The starting design is a helical minibinder of 82 residues, modelled with its second and third helices lying against a largely helical stretch of galactoside O-acetyltransferase.

Starting design: SDEDDLQEALEELIDEIAEAKEEHADSSDSGDLDELLDLVKFIKEGLKDFFKENGDEDIDPAKEVLEMLQKLAEEILEHIKQ

Target: MRSYTEEILMKIPGRLGRALRYNYYKSKFKTCGKNIDIWDNVVLYGSDCIEIGNCVAFGRNSVINGGGGLKLGSYILMGPCCFIWTVNHDYNVENMWNIRKEIKKPVIIEDNVWISANVKITPGVTVGTGTVLGMGSVVTKDVPPYCVVGGNPATILKRIKR

A model of the two together, with the target as the first chain:
């Protein structure tokens, strides 16, 4: 129960909650820029393995595991109810309950990415700059820059004209 | 002001937790009181800084935080006494 602090902080609504969460987490992240919005009910695991640039928002009710390494660039909007995971469990073992070794698969999200609502990003994925992850997407593979993806599994729906 | 009342209540809560920490210093659960004390101090200073910059427009959420902290303190103290 060493997470009393996080349990209380996640429940605080409004601008006050976002200010308190930023002040708390900015020293817990591996690196942290400015203008980071952590909305209410955001669950953050492995914060000491998360690197964050500037102007990043974590949408309400999202669950983020940075324990396998998570690098977030700058100018990232994340909608509500998103899920980012950075570890797998080794399932090629005799007994998964007794042998619970995590396999680290870092996630990289580059600058200027819009992660819409209810997006899931699986371990080991890199999302290229300027890309949109459409609502409800399950992103299981690297996404090139400047595209819109959607679906489960996510596929490229269109290229963003530059 | 409502902010002054909140600060006073948080200071009283800090004093209560500190007293309980001394009383239960040998308990295996004394780490919970340490974390709780650190949390209440963090919230107290954070609210002070926030209202200084923004006025007291978010006073209702701050009152809710005080109530959450008071309830948490009661729960921890009940467990330690059991």
């Amino acid at each position: 129960m060493r997470s009393y602090t996080e349990e209380i902080l996640m429940k605080i609504p409004g601008r006050l909650g976002r200010a308190l969460r930023y002040n708390y987490y900015k020293s817990k992240f591996k690196t942290c820029g400015k203008n980071i919005d952590i909305w209410d009910n955001v669950v953050l695991y492995g914060s000491d393995c998360i690197e964050i640039g500037n102007c990043v928002a974590f949408g309400r009710n999202s669950v983020i595991n940075g324990g396998g390494g998570l690098k977030l660039g700058s100018y990232i909007l994340m909608g509500p109810c998103c899920f980012i995971w950075t570890v797998n469990h080794d399932y090629n073992v005799e007994n998964m309950w007794n042998i619970r070794k995590e396999i680290k698969k870092p996630v990289i999200i580059e600058d200027n990415v819009w992660i819409s609502a209810n997006v899931k990003i699986t371990p080991g994925v890199t999302v290229g700059t300027g890309t949109v992850l459409g609502m409800g997407s399950v992103v299981t593979k690297d996404v090139p820059p400047y595209c819109v993806v959607g679906g489960n599994p996510a596929t490229i729906l269109k290229r963003i004209k530059r | 002001s409502d902010e002054d009342d909140l600060q006073e209540a948080l200071e009283e809560l800090i004093d209560e937790i500190a007293e309980a920490k001394e009383e239960h210093a040998d308990s295996s659960d004394s780490g919970d009181l340490d974390e709780l004390l650190d949390l209440v101090k963090f919230i107290k200073e954070g609210l002070k800084d926030f209202f200084k910059e923004n006025g007291d427009e978010d006073i209702d959420p701050a009152k809710e935080v005080l109530e959450m902290l008071q309830k948490l303190a009661e729960e921890i103290l009940e467990h330690i006494k059991q």

All structures and binding effects here are computed, and none is measured.

At one end of the site, the binder's Asp32, Glu35, Leu72 and Ile76 surround the target's Tyr4, with both acids making hydrogen bonds. In the middle, binder Leu39, Phe42, Val65, Met68 and Leu69 cover a mostly nonpolar face that includes target Ile8, Leu9, Ile12 and Tyr24. At the other end, binder Leu47, Phe50 and Pro61 meet the region around target Pro13 and Leu16, while Asn54 and Glu57 engage target Arg15. Every mutant is built on and compared with the reference, the best design up to that point.

The mutant combining p.Glu35Val, p.Asp58Gln, p.Val65Leu and p.Leu69Tyr is a far poorer predicted binder, and it cannot be placed reliably on the target. In the reference, Glu35 hydrogen-bonds to the side chain of target Thr5 and the backbone of Tyr4 and Thr5, which valine cannot do. Larger residues at 65 and 69 may also crowd target Ile12 and Ile8, while Asp58 only grazes Arg15 and Leu16. The four effects cannot be separated.

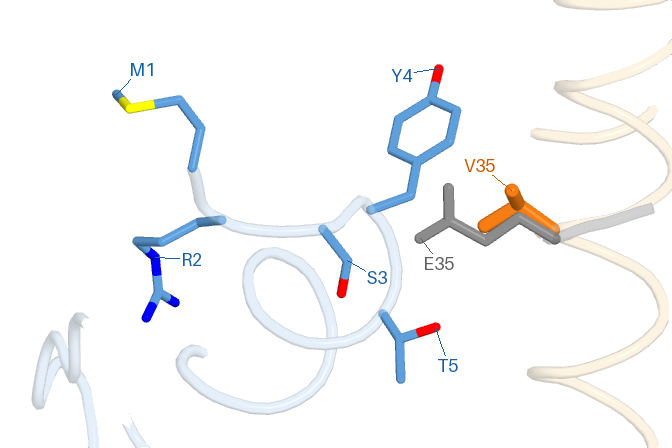
The p.Glu35Val replacement beside target Met1 to Thr5, with the old side chain in gray, the new one in orange and target residues in blue. Throughout, dashed lines are the polar contacts of just the one model drawn; the text goes by what most predictions agree on, which may be fewer bonds.

On its own, p.Ile76Tyr is predicted to be strongly deleterious. Ile76, on helix 3, rests against the ring of target Tyr4, and with tyrosine in its place no dependable complex emerges. A second large ring with a polar tip may not fit where the compact aliphatic side chain does.

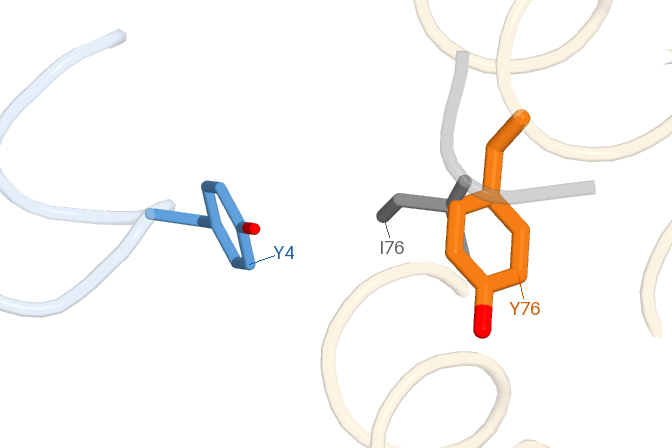
The p.Ile76Tyr replacement next to target Tyr4.

The replacement p.Gly46Leu is predicted to be severely damaging. Gly46, on helix 2, makes only glancing contact with target Leu20, and the mutant's position on the target is uncertain. What looks like a gap to fill may instead be a point of close approach that leaves no room for a bulky side chain.

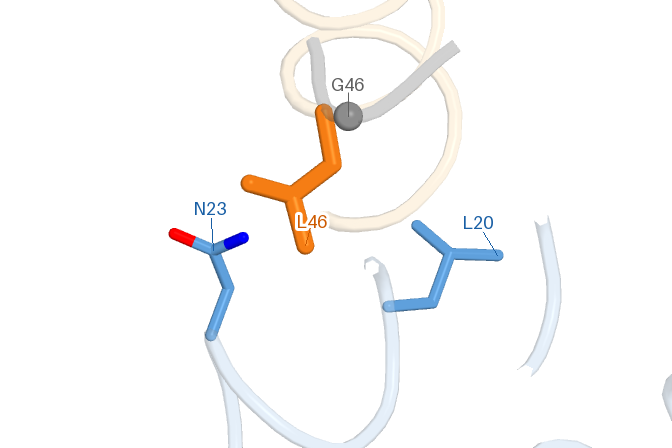
The p.Gly46Leu replacement near target Leu20 and Asn23.

Together, p.Glu35Tyr, p.Leu39Ile, p.Leu69Ile and p.Ile76Thr give a much poorer predicted binder, with no trustworthy binding mode. The carboxylate facing target Tyr4 and Thr5 is gone, both leucines touching Ile8 become beta-branched, and a smaller, polar residue replaces Ile76 beside Tyr4. Any of these could unsettle this end of the interface.

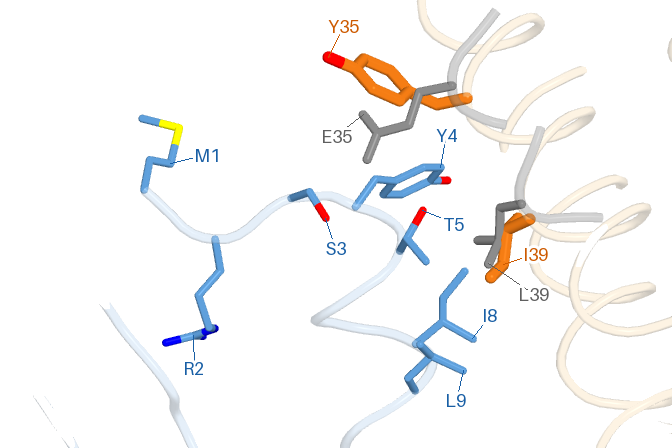
The p.Glu35Tyr and p.Leu39Ile replacements with target Met1 to Thr5, Ile8 and Leu9.

The set p.Glu35Phe, p.Leu47Met, p.Phe50Leu and p.Leu72Val is predicted to be highly deleterious. Its placement is too uncertain to read new contacts from. Phenylalanine cannot make the hydrogen bonds of Glu35, and the other three replacements reshape or shrink the nonpolar cover over target Leu16 (binder positions 47 and 50) and over Tyr4 and Ile8 (position 72).

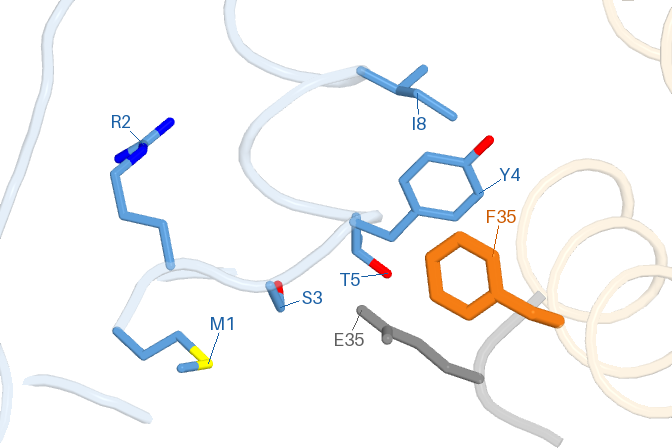
The p.Glu35Phe replacement with target Met1 to Thr5 and Ile8.

With p.Glu35Thr, p.Leu39Asn, p.Gly46Phe and p.Leu69Tyr, predicted binding is far poorer and no reliable arrangement appears. Threonine can hydrogen-bond but probably lacks the reach of glutamate, and asparagine brings an amide to where Leu39 lies against target Thr5 and Ile8. Tyrosine adds bulk beside Ile8, and phenylalanine fills the position that already rejected leucine.

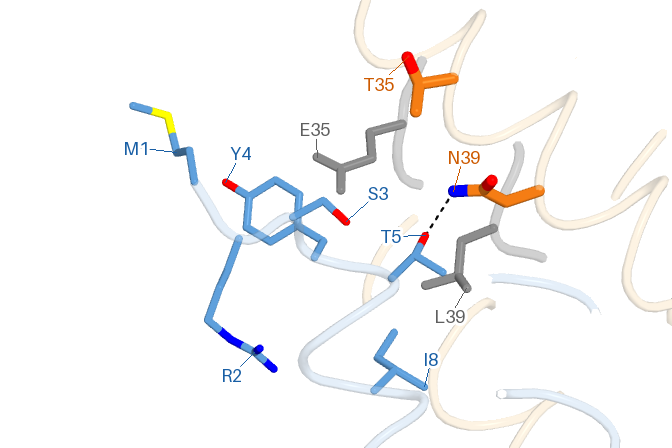
The p.Leu39Asn and p.Glu35Thr replacements with target Met1 to Thr5 and Ile8.

Combining p.Asp32Ser, p.Leu39Gln, p.Pro61Asn and p.Ala62Gly is predicted to be very damaging, and leaves the binding mode unresolved. Polar groups replace the nonpolar contacts of Leu39 with target Ile8 and of Pro61 with Pro13, while serine may not reproduce the hydrogen bond from Asp32 to Tyr4. Ala62 only brushes target Leu16, but glycine there could loosen helix 3.

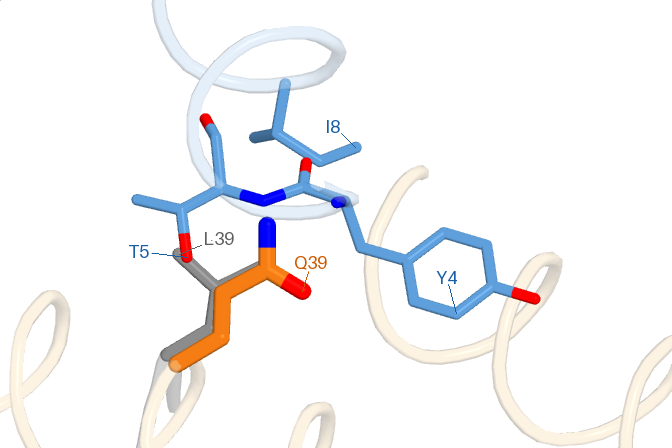
The p.Leu39Gln replacement facing target Tyr4, Thr5 and Ile8.

The single replacement p.Glu35Ala is predicted to be strongly deleterious. Here the complex can be read: alanine merely skims target Tyr4, the hydrogen bonds to Tyr4 and Thr5 disappear, and binder Met68 lets go of target Lys11. Tyr4 and Thr5 begin a target helix, where backbone NH groups lack partners, so the glutamate probably caps that helix. Its loss alone is enough for a large setback, and it may have contributed in each earlier mutant lacking it.

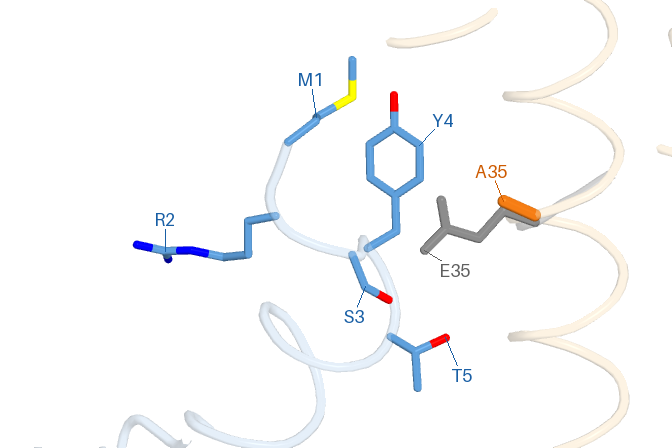
The p.Glu35Ala replacement beside target Met1 to Thr5.

The mutant carrying p.Asp32Glu, p.Glu35Arg, p.Glu57Asp and p.Leu72Gln is a far poorer predicted binder. Glu32 makes no lasting contact, Arg35 only grazes target Tyr4, and the shorter Asp57 loses the salt bridge to Arg15. Gln72 keeps its contacts with Tyr4 and Ile8 and adds a hydrogen bond to Tyr4. Binder Leu36 and Leu39 now touch Tyr4 and Met68 shifts from Lys11 to Ile8, while Leu69 and Ile76 disengage. The new contacts apparently cannot offset the lost ones, and keeping an acid's charge does not guarantee keeping its partner.

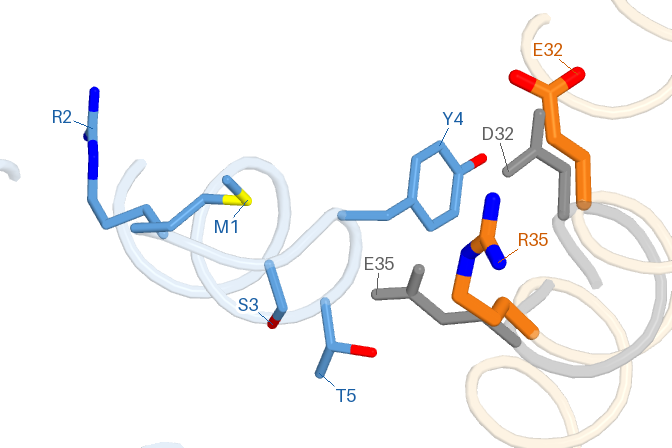
The p.Glu35Arg and p.Asp32Glu replacements beside target Met1 to Thr5.

By itself, p.Phe42Leu is predicted to be severely damaging. The Phe42 ring on helix 2 spans target Leu9, Asn23 and Tyr24, and the leucine mutant finds no well-defined seat. Hydrophobicity alone therefore seems insufficient here, and the breadth of the ring probably matters.

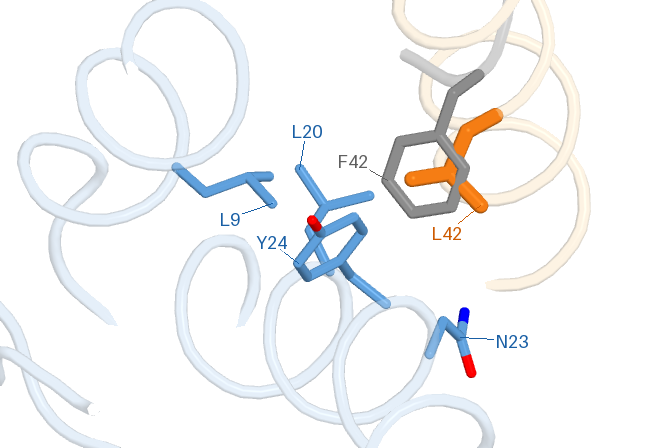
The p.Phe42Leu replacement among target Leu9, Leu20, Asn23 and Tyr24.

The loop replacement p.Asp58Ala yields a much poorer predicted binder. The faint contact of Asp58 with target Arg15 and Leu16 vanishes. Elsewhere, binder Phe42 gains Leu20, Pro61 gains Leu16 and Met68 gains Ile8, while Phe50 loses Ala19 and Leu69 loses Ile8. These shifts do not explain so large an effect, though an acid may be useful near Arg15 or may help shape the binder's loop.

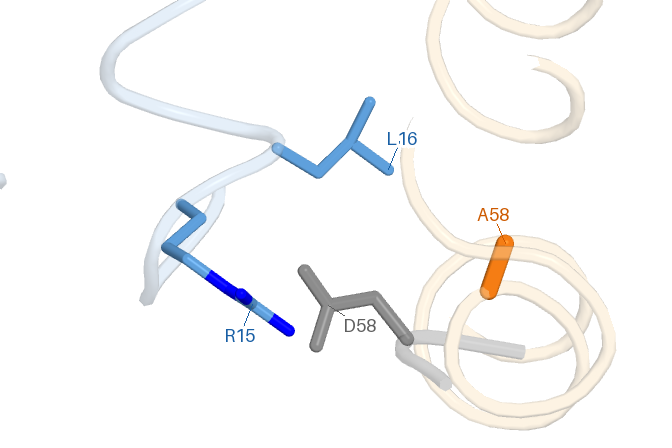
The p.Asp58Ala replacement near target Arg15 and Leu16.

As a group, p.Asp32Leu, p.Leu39Gln, p.Val65Glu and p.Leu72Thr are predicted to be highly deleterious, with no credible complex. They invert the local chemistry, removing a hydrogen-bond partner of target Tyr4 while putting polar or charged groups against Ile8 and Ile12. Burying such groups without partners is generally costly.

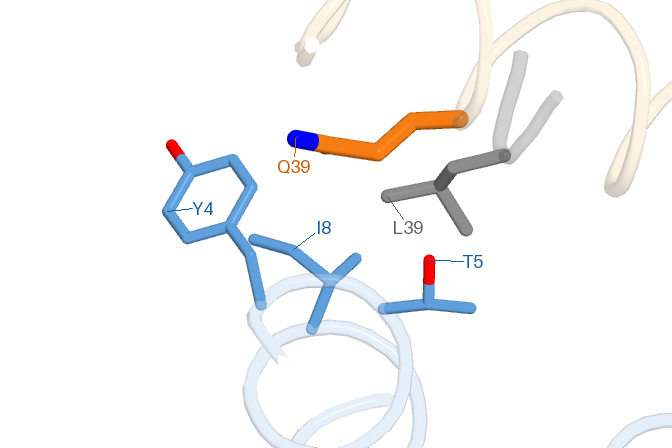
The p.Leu39Gln replacement alongside target Tyr4, Thr5 and Ile8.

Predicted binding is far poorer for p.Leu39Gln, p.Asn54Ser, p.Glu57Ser and p.Leu72Glu, whose position on the target stays undetermined. Both leucines flanking target Ile8 turn polar, and the hydrogen-bond and salt-bridge partners of Arg15 are cut back to serine. Both ends of the site change at once, so neither can be singled out.

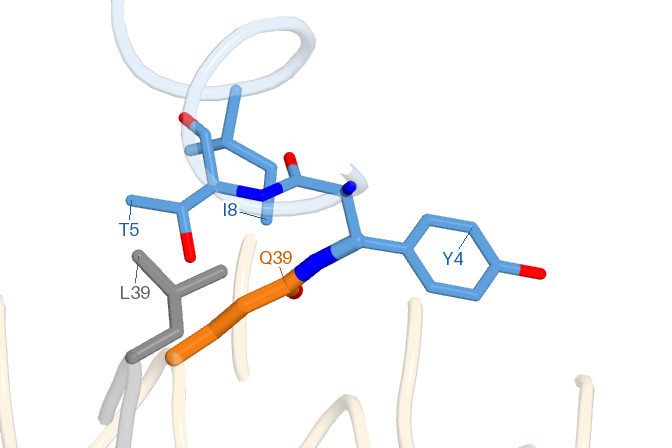
Target Tyr4, Thr5 and Ile8 with the p.Leu39Gln replacement.

The replacement p.Pro61Val is predicted to be beneficial. At the near end of helix 3, valine keeps proline's contact with target Pro13 and also reaches Leu16. Binder Asp58 now lies against Leu16 and hydrogen-bonds to the backbone at Arg15, and Phe42 adds Leu20, although Met68 loses Lys11 and Leu69 loses Ile8. A branched nonpolar side chain seems to suit this patch, and removing proline's backbone constraint may let the neighboring loop settle. This mutant becomes the reference.

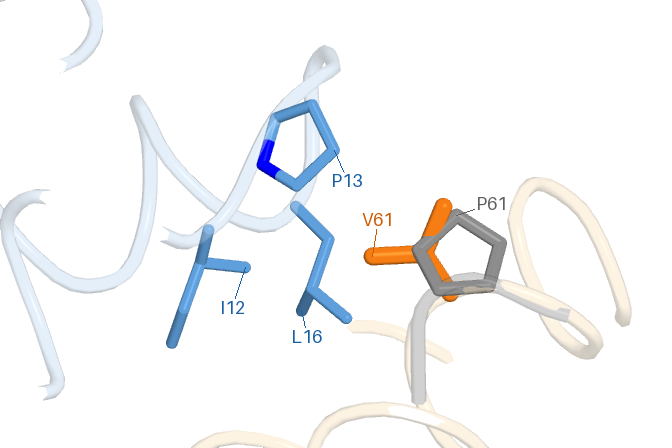
The p.Pro61Val replacement with target Ile12, Pro13 and Leu16.

Added to Val61, the replacements p.Glu11Gln, p.Asp58Glu, p.Val65Ala and p.His79Lys are predicted to be advantageous. Like the aspartate in the reference, Glu58 hydrogen-bonds to the backbone of target Arg15 and Leu16, but it lies along Gly14 and Arg15 instead of against Leu16. Ala65 still touches Ile12, Lys79 just reaches Tyr4, and binder position 11 stays away from the target. Binder Ile43 gains Leu9 and Met68 moves from Ile8 back to Lys11, while Phe50 loses Ala19. The longer acid may cap this second target helix more comfortably, and alanine may allow a closer approach, but neither is tested alone. All four are carried into the new reference.

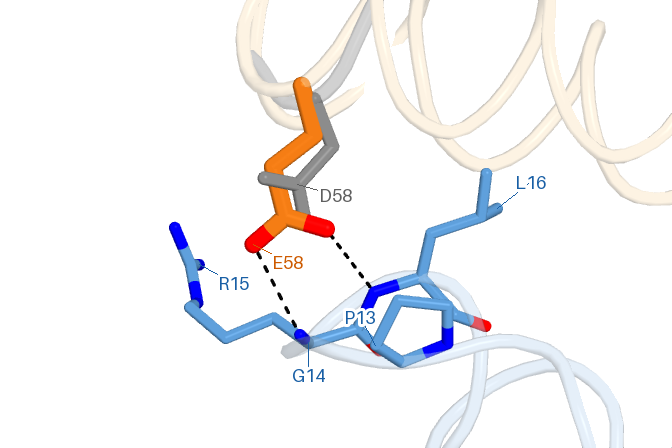
The p.Asp58Glu replacement beside target Pro13, Gly14, Arg15 and Leu16.

On that reference, p.Glu35Asp, p.Ile43Phe, p.Glu57Leu and p.Ala62Leu are predicted to be strongly damaging, and the complex is no longer well defined. Aspartate may be too short for the hydrogen bonds of Glu35, which now include target Ser3, and leucine cannot form the salt bridge from position 57 to Arg15. The larger residues at 43 and 62 may crowd target Leu9 and Leu16.

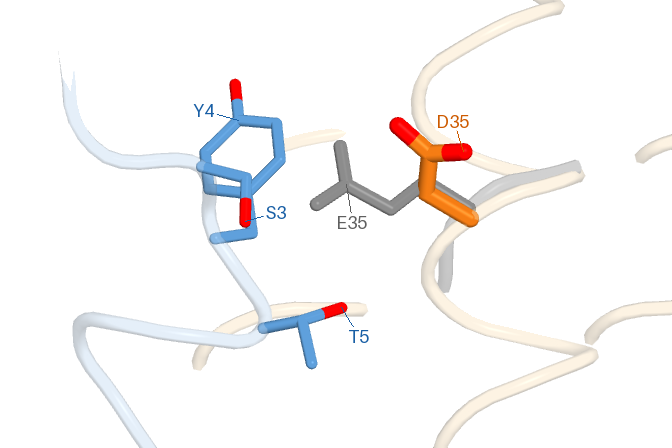
The p.Glu35Asp replacement, laid onto the earlier design's pose, beside target Ser3, Tyr4 and Thr5.

The best design overall carries p.Glu11Gln, p.Asp58Glu, p.Pro61Val, p.Val65Ala and p.His79Lys. It is a far better predicted binder than the starting design, and its interface is modelled with confidence.

Final design: SDEDDLQEALQELIDEIAEAKEEHADSSDSGDLDELLDLVKFIKEGLKDFFKENGDEEIDVAKEALEMLQKLAEEILEKIKQ

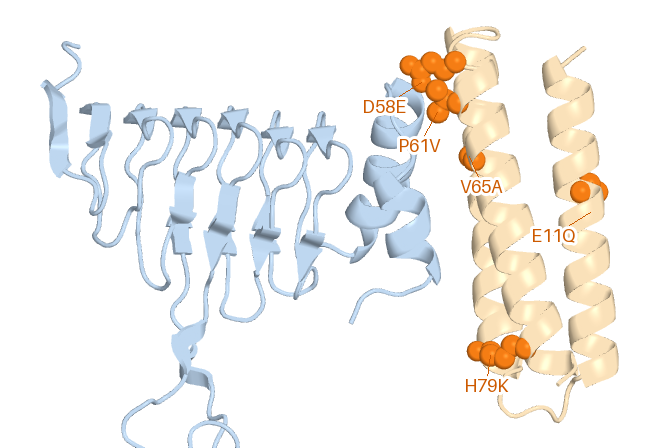
The whole final complex, with the target in pale blue, the binder in pale orange and the side chains that differ from the start as orange spheres.

For this target, the predictions favor a nonpolar center with an acid at the start of each of two target helices. Binder Glu35 bonds to target Ser3, Tyr4 and Thr5, and Glu58 bonds to the backbone of Arg15 and Leu16, with Asn54 and Glu57 holding the Arg15 side chain. Between them, the favored binder has an aromatic ring at 42 across target Leu9, Leu20, Asn23 and Tyr24, valine at 61 against Pro13 and Leu16, and isoleucine at 76 against Tyr4. Single replacements support the importance of positions 35, 42, 46, 58, 61 and 76. The evidence comes only from combined changes for leucines at 39 and 72 around target Ile8, for Leu47 and Phe50 over Leu16, and for a small nonpolar residue at 65 against Ile12.

The predictions argue against removing either capping acid, putting bulk at Gly46, reducing Phe42 to leucine or enlarging Ile76 to tyrosine. More tentatively, they also disfavor shortening Glu35 or Glu57 and placing polar or charged side chains against the target's Ile8 and Ile12.